The target is the addiction module toxin RelE from the FCB group of bacteria.

Target sequence: MLKLKTKWFNKWTKKNSVEDETLLAAIDNINNNLGVADLGGGLYKVRTAKTGQGKRGSYRTIVVFKKYEIAVFIYGFSKNEKDNLSNDETKYFKKLAKDLLAIDNEEYQRMIKLEEFINIKV

Starting minibinder sequence: DEEEEEEEERRRKVRRRIRIVMVMMPIRVPILKARARKQGLSDEELRKKLRALYEYFKEIIEEILEEADDEDEDDDDDDEDDDDDQ

The predicted pose of the binder on its target:
């Protein structure tokens, strides 16, 4: 299974001190349907919290996901920012999700080598 | 002042929408390149499609900025032009 960050999201995680372990836990939560909003078309809004501490400052992440195949983190925000996507914002992300899920593994491997997408380390 | 707070809230919403569009644009470029490779497009065709993609995102940002301005200045004239004037 591919587990990826976009370049923008990778920068966001560093700014917000979100570790790869936290992202792996969020992927597990999607698999278990926990703390997840299904936005349609493989797009999910996922509660993303730091490991071992459920406290204020929980994050929401926008993830393109297909079980057994791929998870791509594309956007993140804190709960203190307005956490609802508008209909227009969701439309943009759903179009993006469709395209991301149509890309085959060979092309993703090329994109990873070019650092257009970044692996989440296990 | 309530008017200042409302206007600042509108500006925050516009900035957030633009930020989300800007998040997506760098993802669209590698997707387009991947599709061009699958389709066997020439370098010239790829450059033309990349240019079109850039213009598309530029138009979206301009549309967001126009909607924010129109919402502040548009009255509800469409509701007042219903068929009630018979």
């Amino acid at each position: 299974m591919l587990k990826l960050k976009t370049k923008w999201f990778n920068k966001w995680t560093k700014k917000n001190s979100v570790e790869d372990e936290t992202l792996l836990a969020a992927i597990d939560n999607i698999n278990n349907n926990l703390g997840v909003a299904d936005l349609g078309g493989g797009l999910y809004k996922v509660r993303t919290a730091k490991t071992g501490q459920g406290k204020r400052g929980s994050y929401r992440t926008i993830v393109v996901f297909k079980k057994y195949e791929i998870a791509v983190f594309i956007y993140g925000f804190s709960k203190n920012e307005k956490d609802n996507l508008s209909n227009d914002e969701t439309k943009y992300f759903k179009k993006l999700a469709k395209d991301l899920l149509a890309i085959d593994n060979e092309e993703y491997q090329r994109m990873i080598k070019l650092e257009e997408f970044i692996n989440i380390k296990v | 002042d309530e008017e200042e707070e409302e206007e600042e809230e509108r500006r925050r919403k516009v900035r957030r929408r633009i930020r989300i569009v800007m998040v997506m644009m760098p993802i669209r470029v590698p997707i387009l390149k991947a599709r061009a490779r699958k389709q066997g497009l020439s370098d010239e065709e790829l450059r033309k499609k990349l240019r079109a993609l850039y213009e598309y995102f530029k138009e979206i940002i301009e549309e967001i900025l126009e909607e924010a301005d129109d919402e502040d200045e548009d009255d509800d004239d469409d509701d007042e032009d219903d068929d009630d004037d018979q």

Every structure and binding effect described here is predicted by computation, not measured.

## Mutant 1: positions 19, 20, 38 and 86

The binder substitutions R19E, I20V, K38R and Q86V together score above the starting design, and this mutant becomes the current lead. On the binder's first helix, E19 keeps the arginine's hydrogen bond to target Y75 and adds packing against target W8 and Y75. The smaller V20 still meets target E89 and F93 but gives up Y75. R38 forms a salt bridge with target D104, which the lysine only grazed, while loop position 86 has no lasting contact in either form. The new packing and salt bridge are plausible sources of the gain, but no substitution is tested alone.

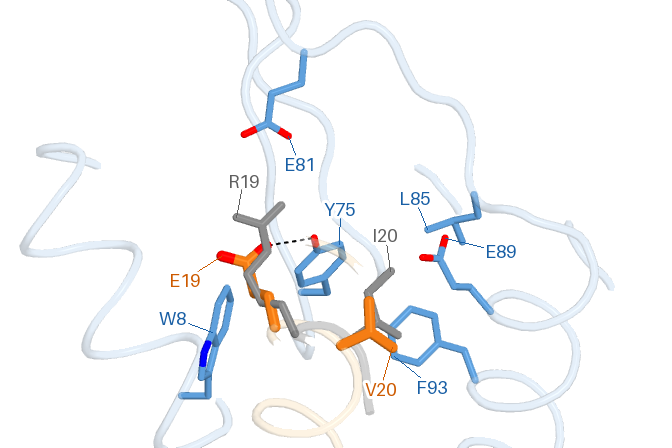
R19E and I20V with target W8, Y75, E89 and F93; old side chains are gray, new ones orange and target residues blue. In every panel, a dashed line is a polar contact in that particular model; the discussion ignores those that don't recur across predictions.

## Mutant 2: positions 23, 28, 30 and 31

Combining V23I, R28N, P30Y and I31N in the first helix is predicted to weaken binding greatly, and the current lead stands. I23 keeps the valine's aromatic partners, target W8, Y75 and F93. N28 loses the salt bridge to target D99 and most of the contact with L96, and N31 retains target I103 but not D99 or L100. Y30 stays against target M111, trading E116 for L114 and a hydrogen bond to E107. Binder I27 also leaves target I74 and L100. Poorer coverage of this largely hydrophobic surface may outweigh the contacts gained earlier along the helix.

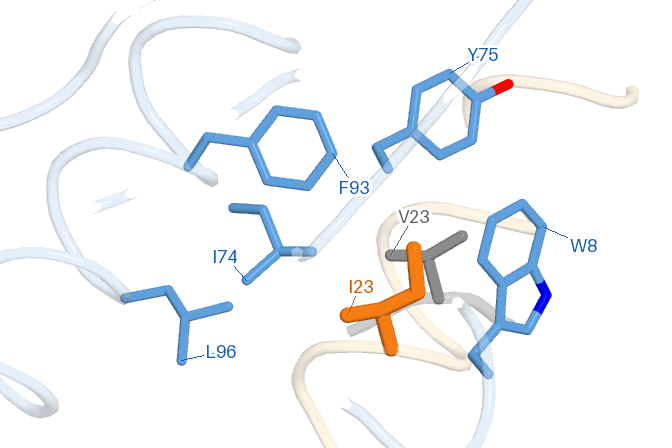
V23I with target W8, I74, Y75, F93 and L96.

## Mutant 3: position 30

P30R alone scores below the current lead and is dropped. The proline rests against target M111 and E116; the arginine keeps M111 and makes a salt bridge with E116. Further away, binder V23 loses target F93 while binder V20 regains target Y75. An exposed ion pair often repays little of the cost of stripping water from its charges, which may be why a long, charged side chain is a poor exchange beside a methionine.

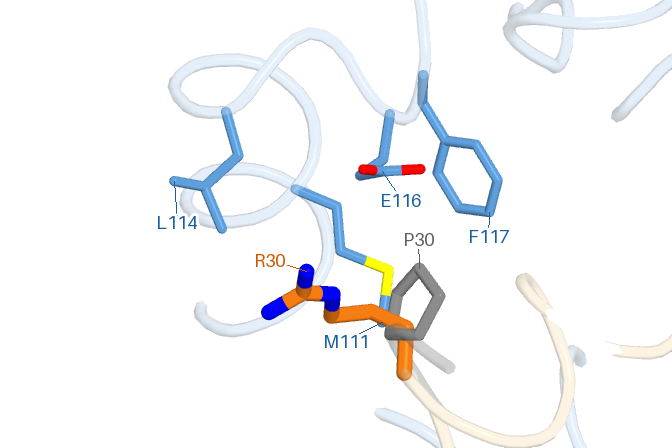
P30R with target M111, L114, E116 and F117.

## Mutant 4: positions 16 and 30

The pair R16N and P30L is predicted to strengthen binding, and both substitutions enter the current lead. Where R16 only brushed the target, N16 makes a hydrogen bond to the backbone of target E81, and binder R12 now engages that residue too. L30 touches target M111 and E116, as the proline did. Leucine offers a larger nonpolar surface and suits a helix better, so the gain could come from either position.

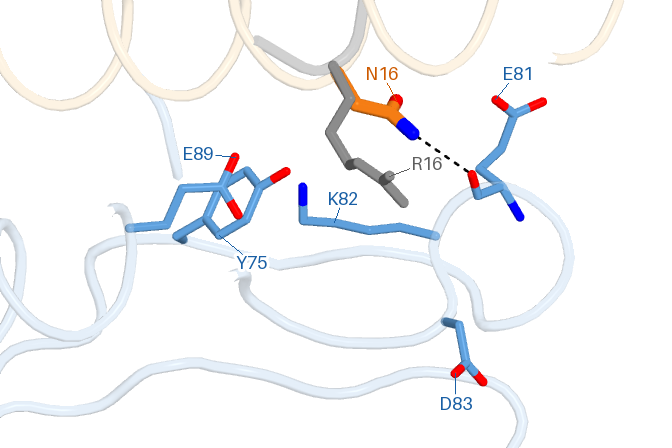
R16N with target Y75, E81, K82, D83 and E89.

## Mutant 5: positions 16, 19, 27 and 30

With N16K, E19D, I27T and L30M, the binder scores far below the current lead, and none of these is kept. I27 lay against target T6, I74, L96 and L100, whereas the smaller, polar T27 reaches only L96. D19 loses the glutamate's contacts with target W8 and Y75. K16 preserves the bond to the target E81 backbone, although binder R12 lets go, and M30 exchanges target M111 for F117. Lost hydrophobic packing at position 27 is a likely contributor, but its share cannot be separated from the rest.

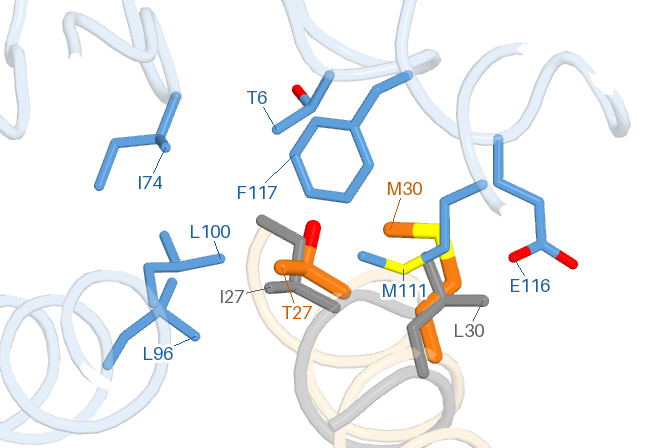
I27T and L30M with target T6, I74, L96, L100, M111, E116 and F117.

## Mutant 6: positions 23 and 24

V23W with M24Y is predicted to weaken binding, so the current lead is retained. W23 adds target F9, W12 and I74 to the valine's partners, W8 and Y75, while Y24 keeps the methionine's contacts with target Y92, F93 and L96. The binder shifts on the target, however, and its E19 loses both the contact with target W8 and the hydrogen bond to Y75. The larger rings seem to fit only by displacing the helix, so touching more of the target need not mean a better fit.

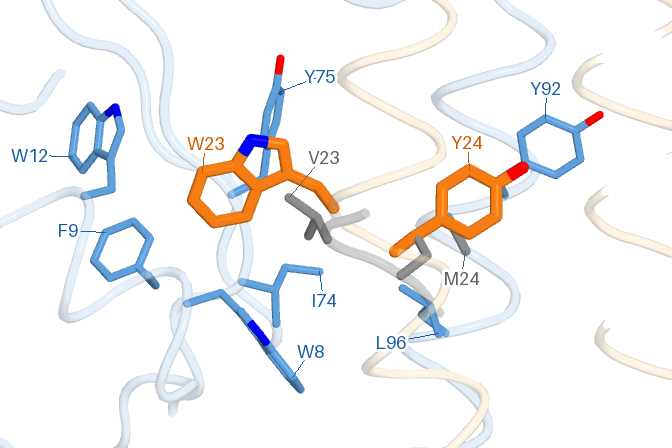
V23W and M24Y with target W8, F9, W12, I74, Y75, Y92 and L96.

## Mutant 7: position 22

M22L scores about level with the current lead and is not adopted. Although this position lies on the binding helix, neither methionine nor leucine makes sustained contact with the target.

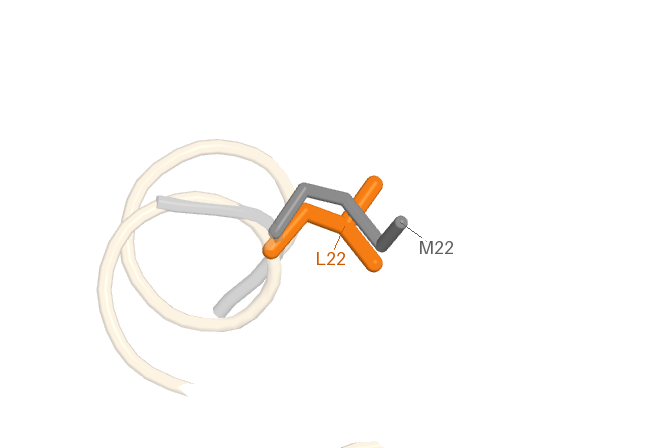
M22L, with no target residue near enough to draw.

## Mutant 8: position 26

P26E scores above the current lead and is carried forward. The proline had no steady partner. The glutamate makes hydrogen bonds to target T6 and to the backbone of K7 and W8, and it lies against W8. A carboxylate is well suited to accepting hydrogen bonds from a hydroxyl and from backbone amides, which probably explains the gain; removing a proline from the helix may also help. Smaller adjustments follow, including binder L30 reaching target F117 and binder I27 leaving target T6.

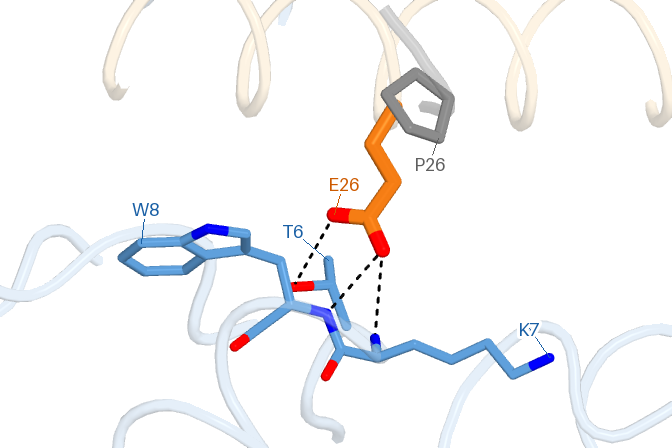
P26E with target T6, K7 and W8.

## Mutant 9: position 29

V29A leaves predicted binding essentially unchanged, and the valine stays. Neither side chain engages the target from this point on the first helix, so trimming it removes no interface contact.

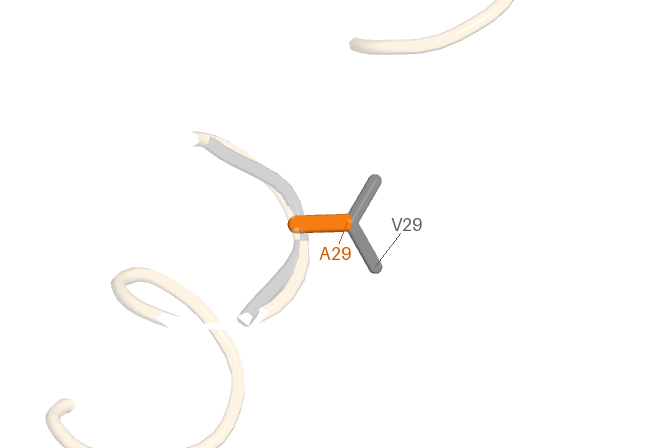
V29A, with no target residue close enough to show.

## Mutant 10: positions 43 and 81

Together, D43A and D81V score about the same as the current lead and are not kept. Binder position 43 lies in the second helix and position 81 in a loop. Neither holds a target contact before or after, consistent with these charges mattering little to recognition.

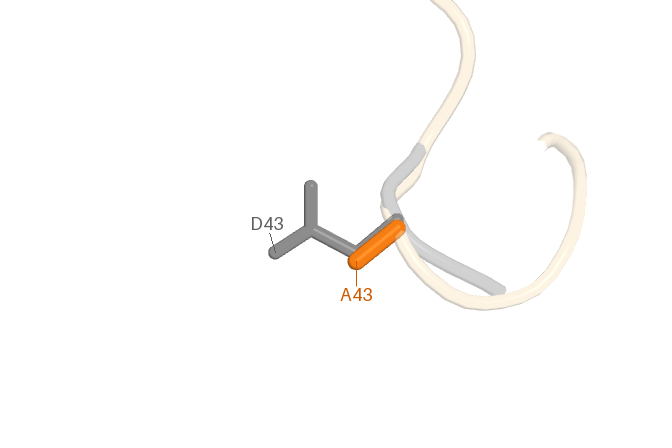
D43A, with no target residue within drawing range.

## Mutant 11: position 19

E19P makes no appreciable difference to predicted binding, and the current lead keeps its glutamate. Proline gives up the hydrogen bond to target Y75 and only skims W8 and Y75. Meanwhile binder V20, V23 and E26 gain packing against target K82, I74 and T6, respectively. Either these gains compensate, or the contacts of E19 are worth less than their appearance suggests.

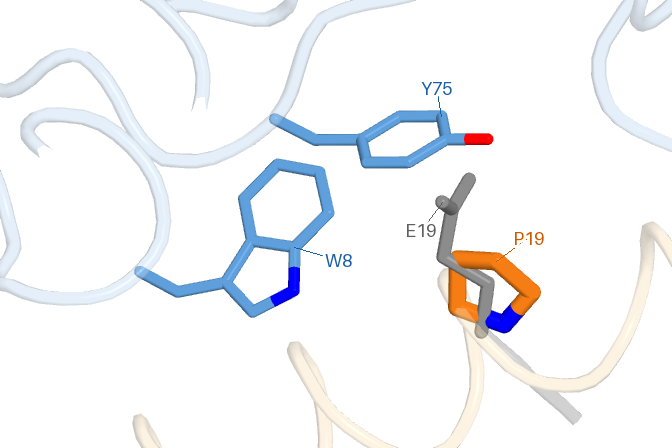
E19P with target W8 and Y75.

## Mutant 12: positions 15 and 31

The mutant carrying R15H and I31V scores on a par with the current lead, which stays in place. Position 15 has no steady target contact with either residue. V31 keeps target D99 and L100 but no longer reaches L96, while binder I27 picks up target F93. A slightly smaller hydrophobic side chain appears to be tolerated at position 31.

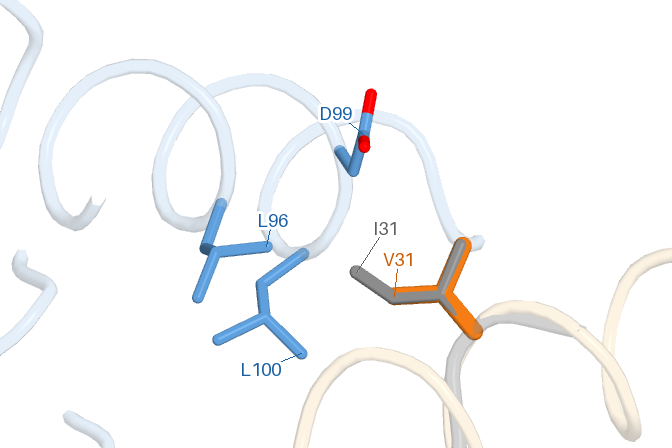
I31V with target L96, D99 and L100.

## Mutant 13: positions 19 and 26

E19D and E26D together are predicted to weaken binding and are discarded. Each keeps the charge but shortens the side chain by a methylene group. D19 loses target W8 and Y75, and D26 loses the hydrogen bonds to target T6 and the K7 and W8 backbone, remaining only in glancing contact with W8. Because proline is tolerated at position 19, the shorter reach at 26 is the likelier cause, although the two are not tested apart. Charge alone does not preserve these contacts.

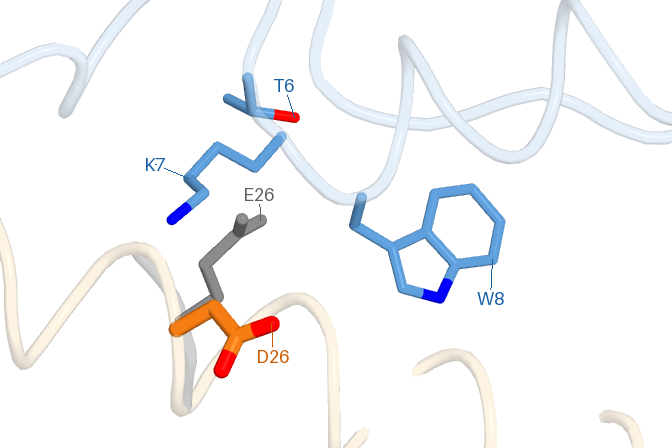
E26D with target T6, K7 and W8.

## Mutant 14: positions 16, 19, 30 and 57

The combination of N16D, E19R, L30I and F57M scores below the current lead and is set aside. D16, which lacks the hydrogen-bond donor of the asparagine side chain, loses the bond to the target E81 backbone. R19 still lies against target W8 and Y75 but makes no hydrogen bond. I30 keeps target E116 and F117 while losing M111, and M57 in the second helix gives up a faint contact with target Y92. Binder E26 also loses its bond to target T6. Several small losses may add up here.

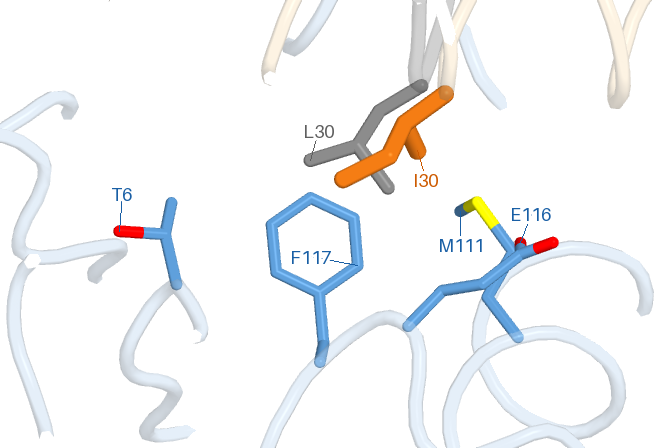
L30I with target T6, M111, E116 and F117.

## Mutant 15: position 19

With E19I, predicted binding is about the same, and the substitution is not retained. Isoleucine stays against target W8 but loses both the packing and the hydrogen bond with Y75. Taken with E19P, this suggests that the bond to target Y75 is dispensable in the current lead.

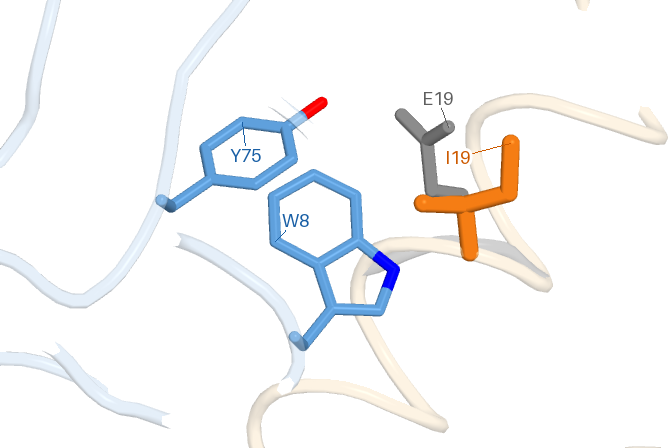
E19I with target W8 and Y75.

## Mutant 16: position 31

I31G scores roughly even with the current lead, which keeps its isoleucine. Glycine abandons the contacts with target L96, D99 and L100, a loss that would ordinarily be expected to cost something. Binder I27 gains target F93, and binder K33 forms a salt bridge with target E116. These may compensate, but the contacts do not fully explain the tolerance.

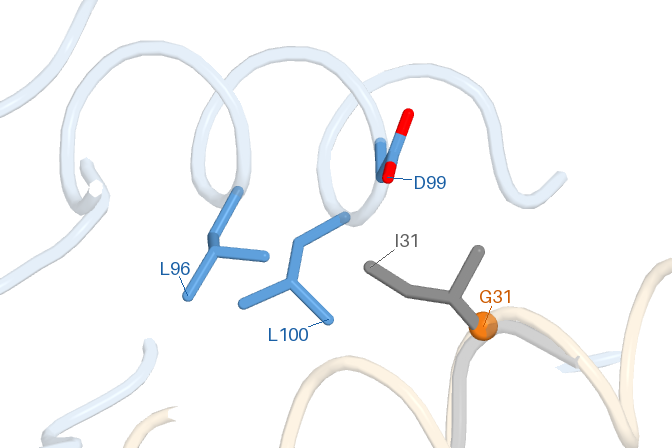
I31G with target L96, D99 and L100.

## Mutant 17: positions 24, 30, 34 and 37

Introducing M24S, L30K, A34D and R37Y is predicted to weaken binding sharply, and the current lead is unchanged. S24 keeps only target F93, losing E89, Y92 and L96. K30 pairs with target E116 but leaves M111 and F117. D34 gains a salt bridge to target R110 while placing its negative charge near E107, and Y37 replaces salt bridges to target E107 and E116 with packing against R110. Binder E26, though unaltered, loses its hydrogen bonds to target T6, K7 and W8. Reduced hydrophobic contact, charge repulsion and the loss of that anchor could all contribute.

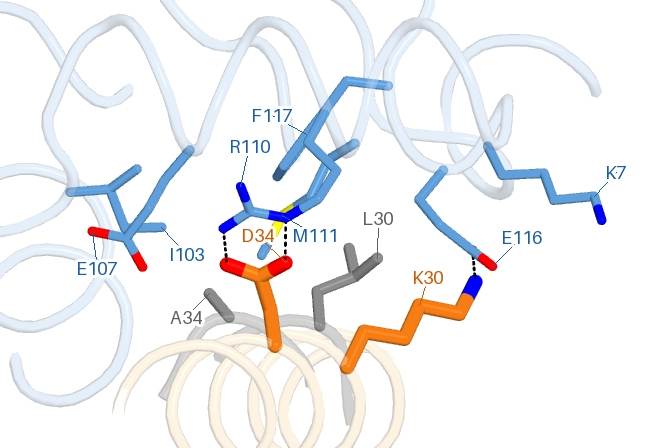
L30K and A34D with target I103, E107, R110, M111, E116 and F117.

## Mutant 18: position 35

R35K has little effect on predicted binding and is not taken up. The arginine's salt bridge with target D99 dwindles to a marginal contact, while binder F57 settles against target Y92. This ion pair seems to contribute little, or to be easily offset.

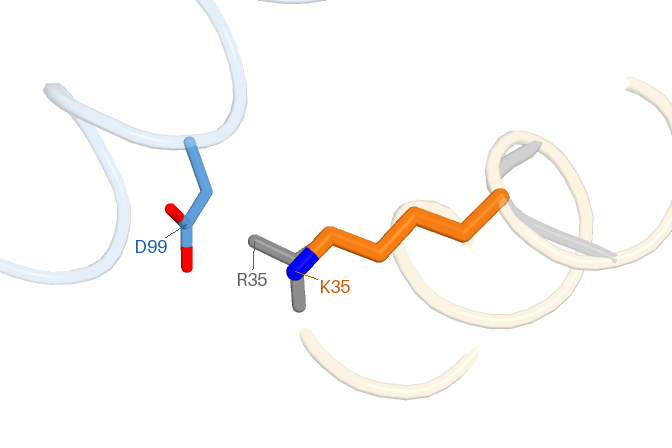
R35K with target D99.

## Mutant 19: position 63

E63K scores much like the current lead, and the glutamate remains. The charge reversal falls on the second helix, at a position where neither residue has a persistent target contact.

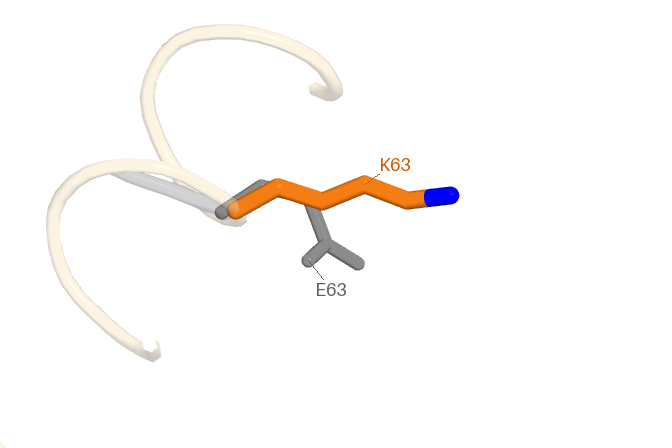
E63K, with no target residue near enough to appear.

## The resulting design

The best design overall is mutant 8, which scores far above the starting design and has a confidently predicted interface. It carries R16N, R19E, I20V, P26E, P30L, K38R and Q86V.

Final sequence: DEEEEEEEERRRKVRNRIEVVMVMMEIRVLILKARARRQGLSDEELRKKLRALYEYFKEIIEEILEEADDEDEDDDDDDEDDDDDV

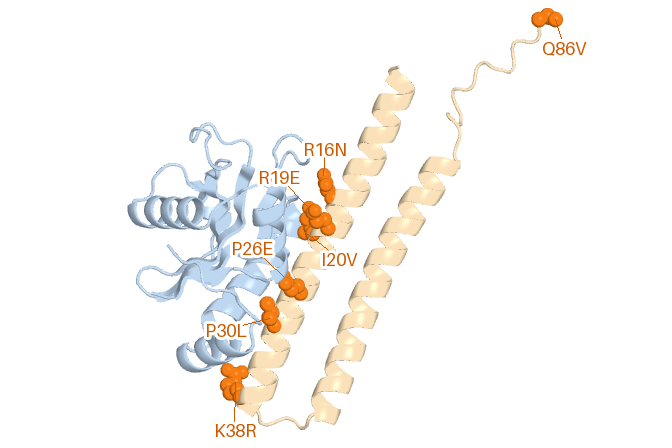
The whole final complex, with the target in pale blue, the binder in pale orange and side chains that differ from the start as orange spheres.

The predictions favor a binder that lays one helix across the target, with a hydrophobic center of moderate bulk. Binder V20, V23, M24 and I27 together cover target W8, I74, Y75, Y92, F93, L96 and L100, and binder L30 extends this surface to target M111 and F117. The best-supported polar feature is a glutamate at binder position 26, long enough to reach target T6 and the backbone of K7 and W8. Toward the ends of the interface, binder R12 and N16 offer hydrogen-bond donors to the target E81 backbone, while the small A34 and positive R37 of the binder suit the surface around target E107. Binder positions 19, 31 and 35 touch the target but tolerate the single substitutions tried, and changes confined to positions off the interface make little difference.

The predictions disfavor arginine at binder position 30, even though it forms a salt bridge. On the less direct evidence of combined substitutions, they also favor avoiding large aromatic rings at 23 and 24, small polar residues at 24 and 27, the shorter aspartate at 26, and a negative charge at 34.